The target is an OmpA family protein from Xanthomonadaceae.

Target sequence: MQAGADSKATLYFEVGSAALPADFETALSGVYHRMQRDPALKARVSGFHDRSGDPAANAELAKQRASVVHDWLIAQGIAAERVSMDKPAETTGDGNANDARRVEVLVE

Starting nanobody binder, numbered sequentially: EVQLVESGGGLVQPGRSLTLSCAASGFTVSDRIMGWYRQAPGKQRELVAAILYEDLIYADSVKGRFTISRDNAKNSIYLQMNSLRPEDTALYYCAAIFKGIKKTYWGQGTQVTVSS

Here is the predicted structure of the unmutated complex.
């Protein structure tokens, strides 16, 4: 049995790629199991990108990354109306560029 | 009208192989999230394999044994099941997820029974 449910999961992506990272199932397991246990909960999926490169291309890649995570949740049986996607966002502040290429799943 | 018709199930001995087919009509399989799901008696339906646009997703219990594929010309998806085990016994469903209308269409299912 899953002890304690996470309200947030974070997946980090390789440069230029929207392919699910190798550890994606482990990273998403807490959020997924919490969503399954409580049918009233919803998930918000957000893609982030770093500041380098072309902003329009970065936003599209961040959207693709969020979309693949969103689609995985739906394929696992989470009702589509329970999973939403936010607009892509640029990470601000002093974040590491590797840390900026991520998707966050927030349970609310 | 959206329709999904599964075929290829049957009774087989452990260690053998089966290929399941799902013929789709009313939509194009490449436009949707397509997957195979299964439900054993007394258990919840579970994902077996899915095509998420360009990514192939498999349940851990079938990785290395099962292969999902798509044939756009026949508007069909397939599940190649190798090295079958008794725990693979289930009713197998083809599903199409339409994200825009937030609806999943299911086939009637095809029974796979793995027994000595």
């Amino acid at each position: 049995m899953q002890a304690g449910a996470d309200s947030k999961a974070t997946l980090y992506f390789e440069v230029g790629s929207a392919a699910l990272p190798a550890d994606f199932e482990t990273a998403l397991s807490g959020v997924y199991h919490r969503m399954q246990r409580d049918p009233a909960l919803k998930a918000r999926v957000s893609g982030f990108h770093d500041r380098s490169g072309d902003p329009a291309a970065n936003a599209e890649l961040a959207k693709q990354r969020a979309s693949v995570v969103h689609d995985w949740l739906i394929a696992q049986g989470i009702a589509a109306e329970r999973v939403s996607m936010d607009k892509p966002a640029e990470t601000t502040g002093d974040g590491n560029a590797n840390d900026a290429r991520r998707v966050e799943v927030l349970v609310e | 009208e959206v329709q999904l018709v599964e075929s290829g199930g049957g009774l087989v001995q452990p260690g053998r192989s089966l290929t399941l087919s799902c013929a789709a009509s009313g939509f194009t399989v490449s436009d949707r999230i397509m997957g195979w799901y299964r439900q054993a008696p007394g258990k919840q339906r579970e994902l077996v394999a899915a095509i998420l646009y360009e990514d192939l997703i498999y349940a851990d219990s079938v990785k290395g044994r099962f292969t999902i594929s798509r044939d756009n010309a026949k508007n069909s998806i397939y599940l190649q099941m190798n090295s079958l085990r008794p725990e693979d016994t289930a009713l197998y469903y083809c599903a199409a997820i339409f994200k825009g209308i937030k609806k999943t269409y299911w086939g009637q299912g095809t029974q796979v029974t793995v027994s000595s």

All structures and effects on binding described here are computed predictions, not measurements.

## Candidate 1: position 52

The first mutation takes binder leucine 52 to tryptophan in CDR2, where the leucine rests against target Asp71 and Trp72. Set against the parent, meaning the best design so far, the variant is a weaker predicted binder. No reliable pose emerges, perhaps because the indole is too bulky.

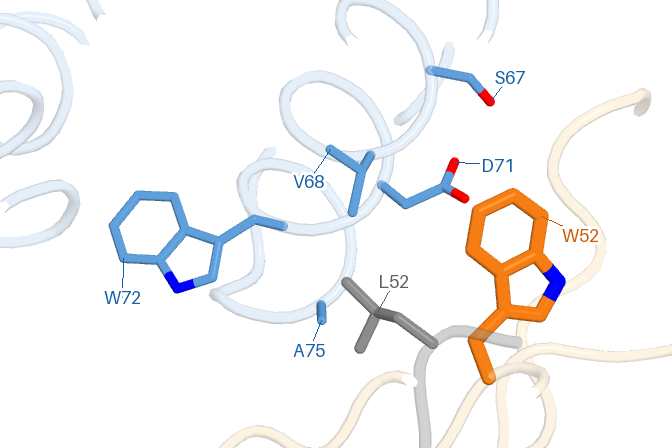
Leucine 52 (gray) to tryptophan (orange), overlaid on the parent's pose, with target Asp71 and Trp72 (blue). In every panel, a dashed line is a polar contact in that particular model; the discussion ignores those that don't recur across predictions.

## Candidate 2: positions 52, 57 and 97

This candidate combines leucine 52 to phenylalanine, isoleucine 57 to glutamine and, in CDR3, isoleucine 97 to arginine. The originals touch target Asp71 and Trp72, Trp72 alone, and Ile74, respectively. Predicted affinity is lower than the parent's. The pose is uncertain; lost hydrophobic packing is plausible, but no single mutation can be blamed.

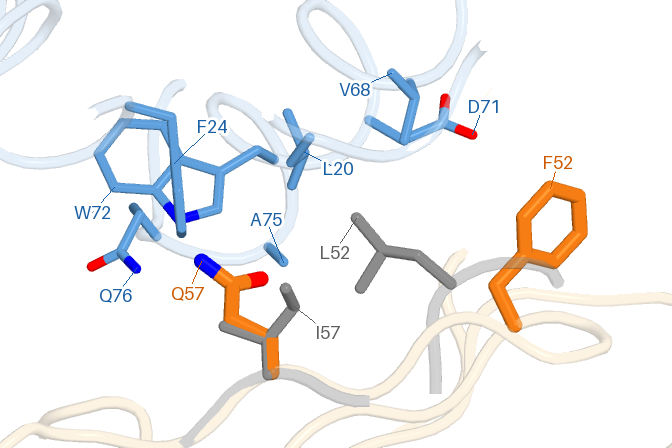
Leucine 52 to phenylalanine and isoleucine 57 to glutamine, overlaid near target Trp72.

## Candidate 3: positions 50, 52 and 97

Alanine 50 to isoleucine accompanies leucine 52 to serine and isoleucine 97 to tryptophan. Binder Ala50 grazes target Ala75, while the others meet target Asp71, Trp72 and Ile74. The variant is expected to bind less strongly. Without a dependable pose, the cause remains open.

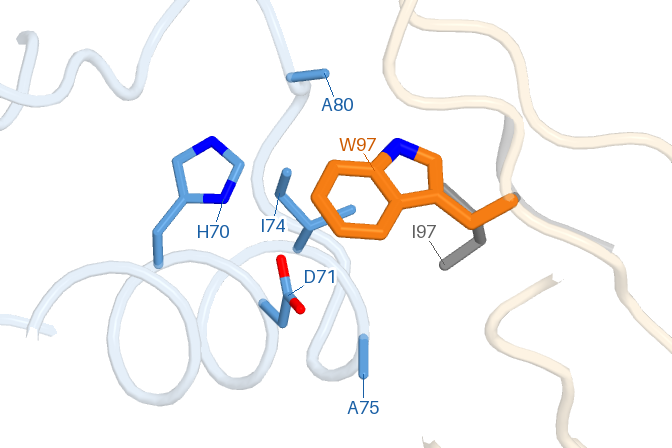
Isoleucine 97 to tryptophan, overlaid near target Ile74 and Ala75.

## Candidate 4: position 102

Lysine 102 to arginine changes a CDR3 residue lying against target Ala80 and Glu81. The variant is a stronger predicted binder and becomes the parent. The arginine keeps only the Ala80 contact, but binder Tyr53 gains a hydrogen bond to target Asp71, and binder Ile97 reaches target Ala75. The benefit may therefore be indirect.

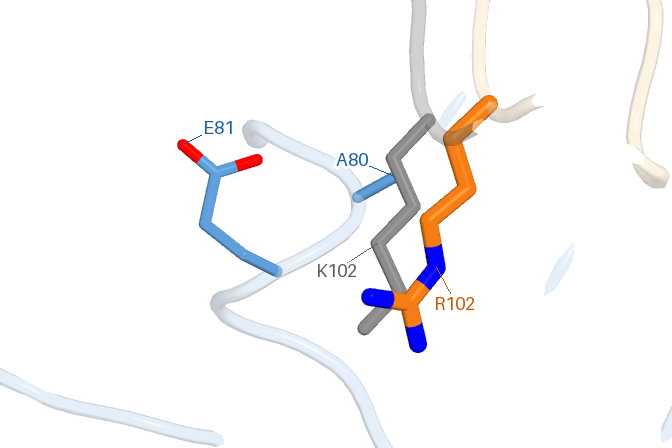
Lysine 102 to arginine, beside target Ala80 and Glu81.

## Candidate 5: position 52

Leucine 52 to isoleucine reshapes a side chain now touching target Val68, Asp71 and Trp72. Computed affinity is far lower, and no convincing pose forms. Branching nearer the backbone may fit poorly in this particular parent.

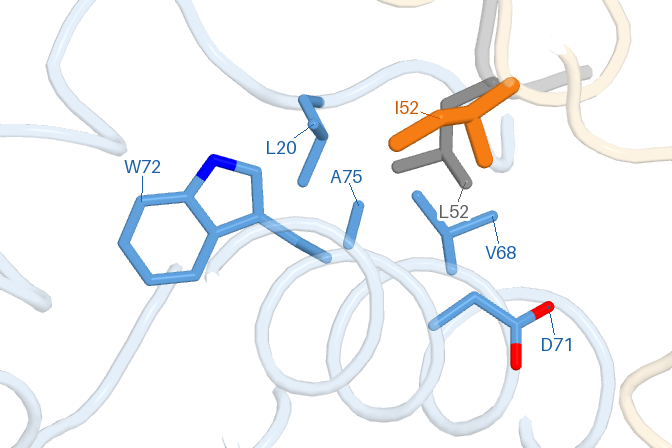
Leucine 52 to isoleucine, overlaid near target Val68, Asp71 and Trp72.

## Candidate 6: positions 52, 53 and 55

CDR2 receives leucine 52 to histidine, tyrosine 53 to alanine and aspartate 55 to phenylalanine. The first two originals share target Val68 and Asp71; the aspartate touches target Ala19 and hydrogen-bonds to the backbone of target Leu20. The model suggests that the variant binds less strongly. Its placement is unresolved, though losing two hydrogen-bonding side chains could contribute.

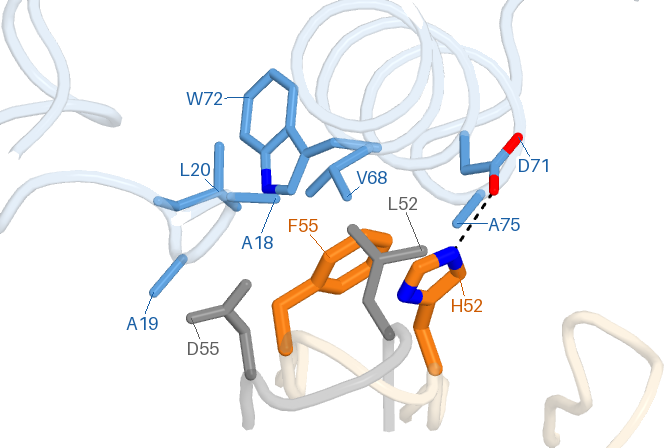
Aspartate 55 to phenylalanine and leucine 52 to histidine, with target Leu20 and Trp72.

## Candidate 7: position 97

Isoleucine 97 to valine trims one carbon from a side chain contacting target Ile74 and Ala75. Against the parent, this is a much weaker predicted binder. There is no trustworthy pose; valine may be too short for this hydrophobic patch of helix.

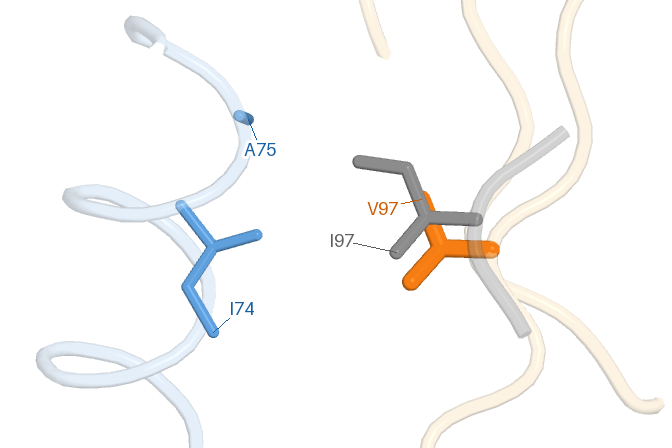
Isoleucine 97 to valine, beside target Ile74 and Ala75.

## Candidate 8: position 52

Leucine 52 to lysine puts a charge where leucine meets target Val68, Asp71 and Trp72. Predicted affinity is far lower, with no settled pose. Burying a charge beside valine and tryptophan probably costs more than the aspartate can repay.

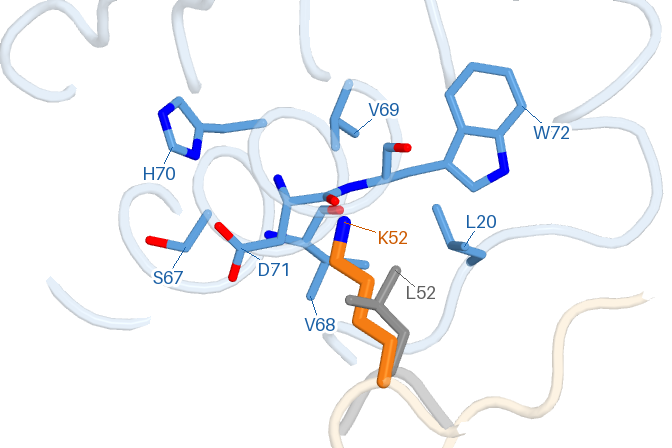
Leucine 52 to lysine, overlaid near target Val68, Asp71 and Trp72.

## Candidate 9: positions 53, 54 and 102

The mutations are tyrosine 53 to alanine, glutamate 54 to isoleucine and arginine 102 to lysine. On the target, the tyrosine contacts Val68 and Asp71, the glutamate brushes Ala19, and the arginine touches Ala80. The variant is expected to bind about as strongly, so the parent stays.

Binder Ala53 makes no lasting contact, and binder Ile97 loses target Ala75. However, the new isoleucine leans on target Ala19 and the lysine reaches target Ala80 and Glu81, so gains may offset losses.

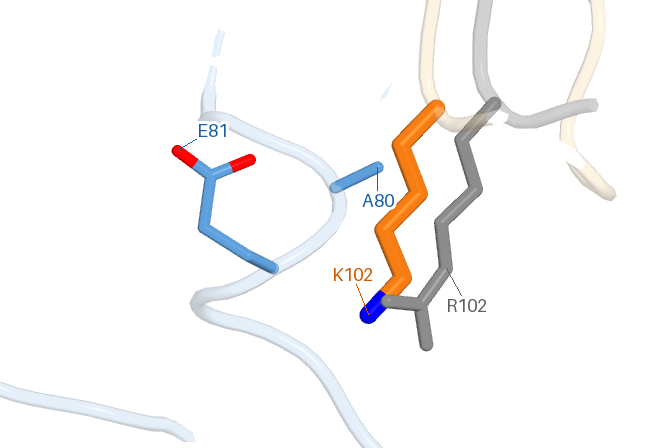
Arginine 102 to lysine, beside target Ala80 and Glu81.

## Candidate 10: positions 52, 53 and 102

Leucine 52 to isoleucine joins tyrosine 53 to alanine and arginine 102 to lysine. Together, the outgoing residues cover target Val68, Asp71, Trp72 and Ala80. The variant is a stronger predicted binder and becomes the parent.

Binder Ile52 keeps leucine's three partners, while Ala53 only skims target Val68. Binder Lys102 regains target Glu81, and binder Lys99 adds a hydrogen bond to target Ser67. Since isoleucine fares badly in candidate 5, context matters: perhaps it needs the smaller neighbor at 53.

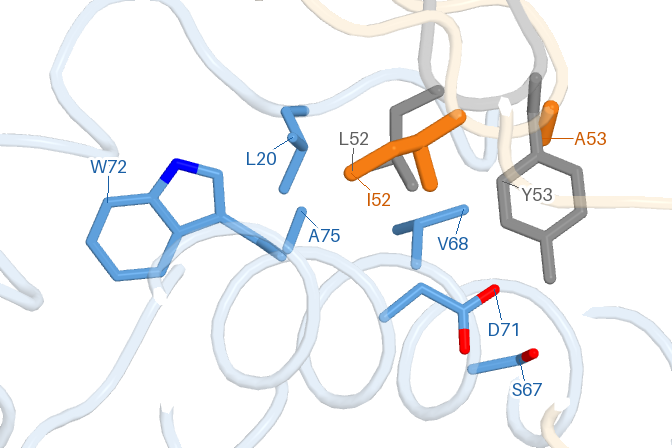
Leucine 52 to isoleucine and tyrosine 53 to alanine, with target Val68, Asp71 and Trp72.

## Candidate 11: positions 52, 99 and 102

Isoleucine 52 to asparagine comes with lysine 99 to isoleucine and lysine 102 to phenylalanine. Binder Lys99, in CDR3, forms a salt bridge with target Asp71; the other two hold the contacts just described. Modelled affinity is far lower, and the pose is unclear. Losing both hydrophobic packing and charge pairing could explain this.

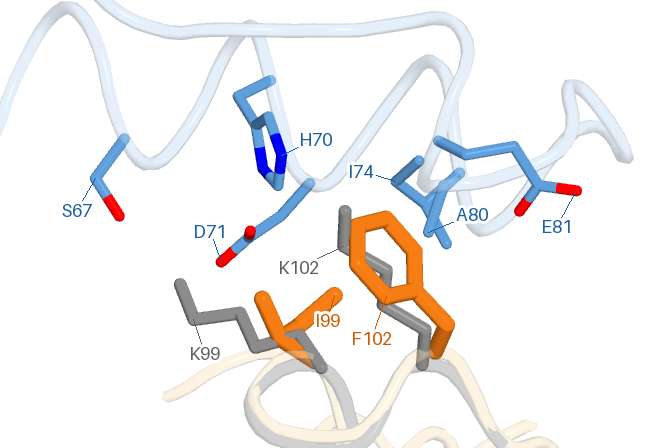
Lysine 102 to phenylalanine and lysine 99 to isoleucine, overlaid near target Asp71 and Glu81.

## Candidate 12: position 58

Tyrosine 58 to phenylalanine removes a hydroxyl from a CDR2 residue that hardly reaches target Glu25. The variant is predicted to bind about as strongly and is not kept. The contact stays marginal, suggesting that the hydroxyl contributes little.

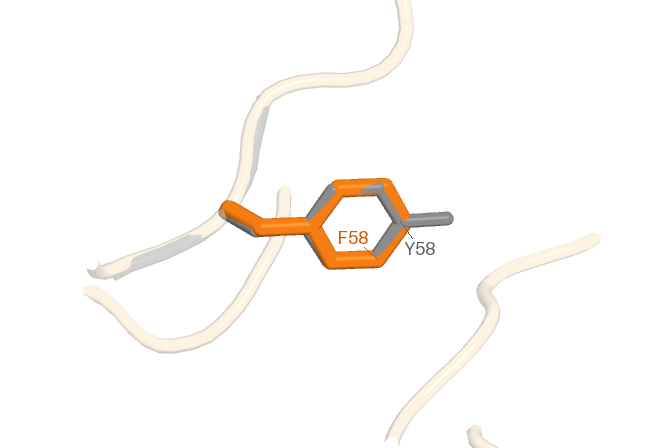
Tyrosine 58 to phenylalanine, with no target residue close enough to draw.

## Candidate 13: position 99

Lysine 99 to serine shortens the side chain that bonds with target Ser67 and Asp71. Set against the parent, it is a much weaker predicted binder. No pose is reliable, but serine lacks lysine's reach and charge, so the salt bridge likely matters.

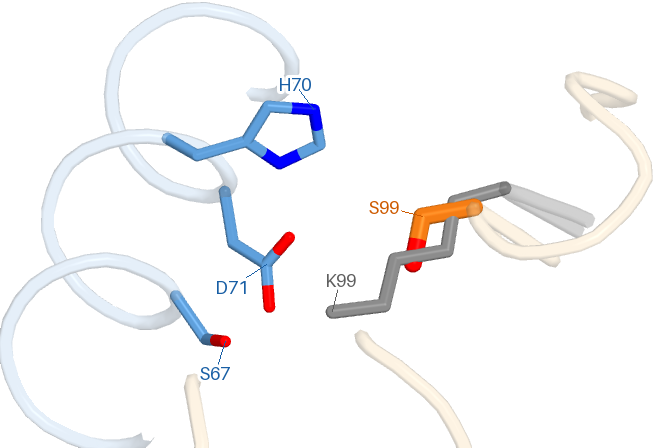
Lysine 99 to serine, with target Ser67, His70 and Asp71.

## Candidate 14: position 52

Isoleucine 52 to leucine restores the starting residue where isoleucine touches target Val68, Asp71 and Trp72. Predicted affinity is lower. Leucine misses Val68, which may explain isoleucine's advantage in this background.

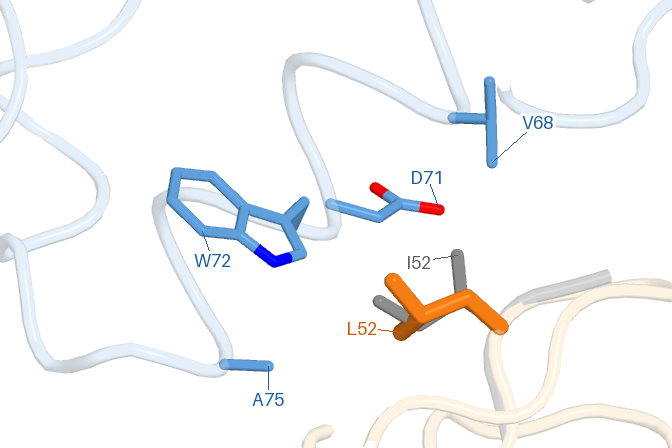
Isoleucine 52 to leucine, with target Val68, Asp71 and Trp72.

## Candidate 15: position 52

Isoleucine 52 to threonine offers the same three target residues a smaller, polar partner. The variant is expected to bind far less strongly. Threonine retains only target Asp71. Some packing appears elsewhere, but packing against target Leu20 and Phe24 disappears, as does the salt bridge from binder Lys63 to target Glu25. Branching alone seems insufficient without hydrophobic bulk.

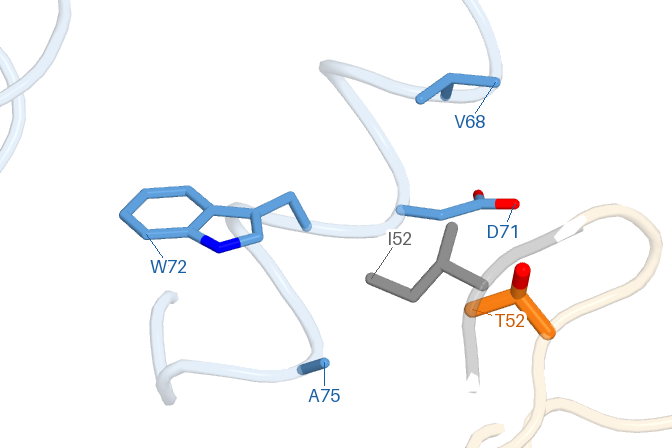
Isoleucine 52 to threonine, with target Val68, Asp71 and Trp72.

## Candidate 16: position 33

Isoleucine 33 to proline alters a CDR1 residue resting on target Asp71. The variant is a stronger predicted binder and becomes the parent. Proline keeps that contact, while binder Lys99 loses its hydrogen bond to target Ser67. The contacts do not explain the gain; proline may stiffen the loop.

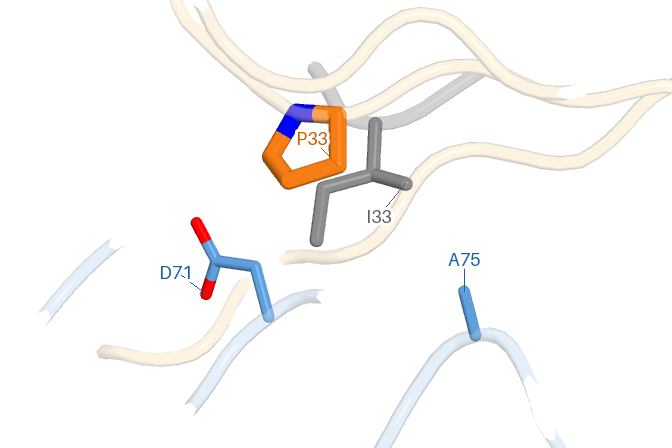
Isoleucine 33 to proline, with target Asp71 and Ala75.

## Candidate 17: position 32

Arginine 32 to lysine changes a CDR1 residue with no persistent target contact. Computed affinity is similar, and the parent stays. Lysine finds no steady partner either, presumably why the exchange matters little.

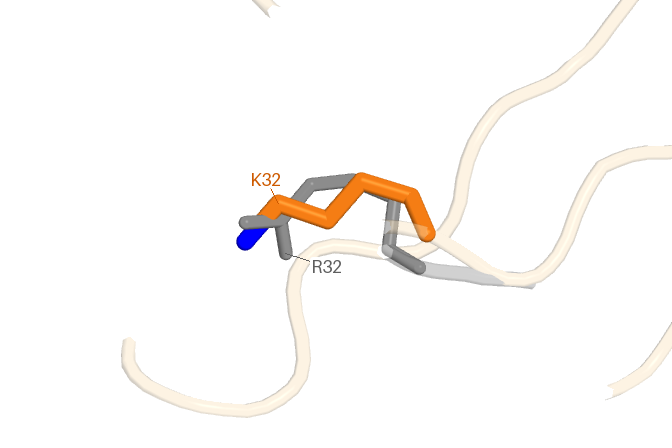
Arginine 32 to lysine, with no target residue close enough to draw.

## Candidate 18: position 55

Aspartate 55 to asparagine neutralizes the residue lying against target Ala19 and Leu20. The variant is expected to bind about as strongly and is not carried forward. Both contacts and the hydrogen bond to the Leu20 backbone survive, so the charge appears dispensable.

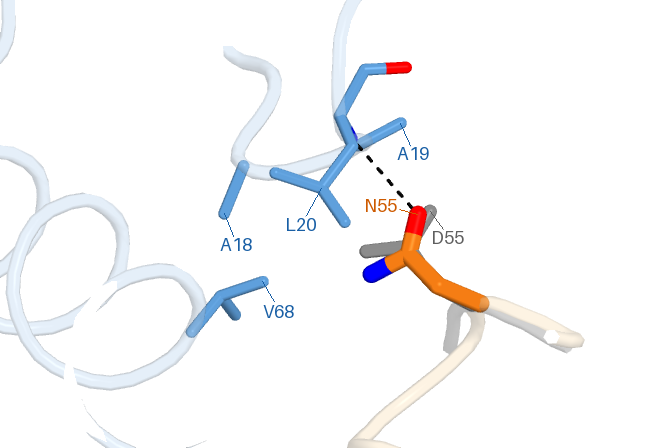
Aspartate 55 to asparagine, with target Ala19 and Leu20.

## What the target asks of a binder

The best design overall is candidate 16: EVQLVESGGGLVQPGRSLTLSCAASGFTVSDRPMGWYRQAPGKQRELVAAIIAEDLIYADSVKGRFTISRDNAKNSIYLQMNSLRPEDTALYYCAAIFKGIKKTYWGQGTQVTVSS

It differs from the start by isoleucine 33 to proline, leucine 52 to isoleucine and tyrosine 53 to alanine. Its predicted binding is far better, with moderate confidence in the modelled interface.

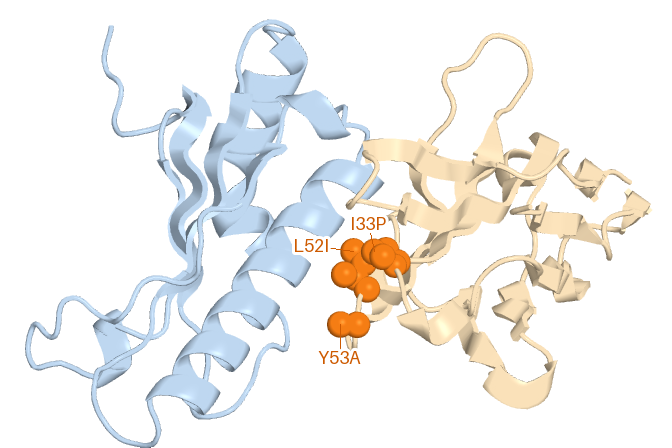
The final complex, target pale blue and binder pale orange, with side chains that differ from the start as orange spheres.

The predictions favor closely fitted aliphatic side chains against the target helix. Binder Ile52, alongside Ala53, covers target Val68, Asp71 and Trp72, while binder Ile97 covers target Ile74 and Ala75. Beside target Asp71, they favor proline at binder position 33 and a long, positive side chain at 99.

At the edges, binder position 55 accepts aspartate or asparagine for bonding to the target backbone, binder Lys102 meets target Ala80 and Glu81, and framework Lys63 pairs with target Glu25. Conservative changes at binder positions 32 and 58 matter little.

The predictions disfavor aromatic, polar or charged residues at binder position 52, and shorter ones at 97 or 99. Even the preference between leucine and isoleucine at 52 reverses with the parent, so each mutation is best judged in the sequence that will carry it.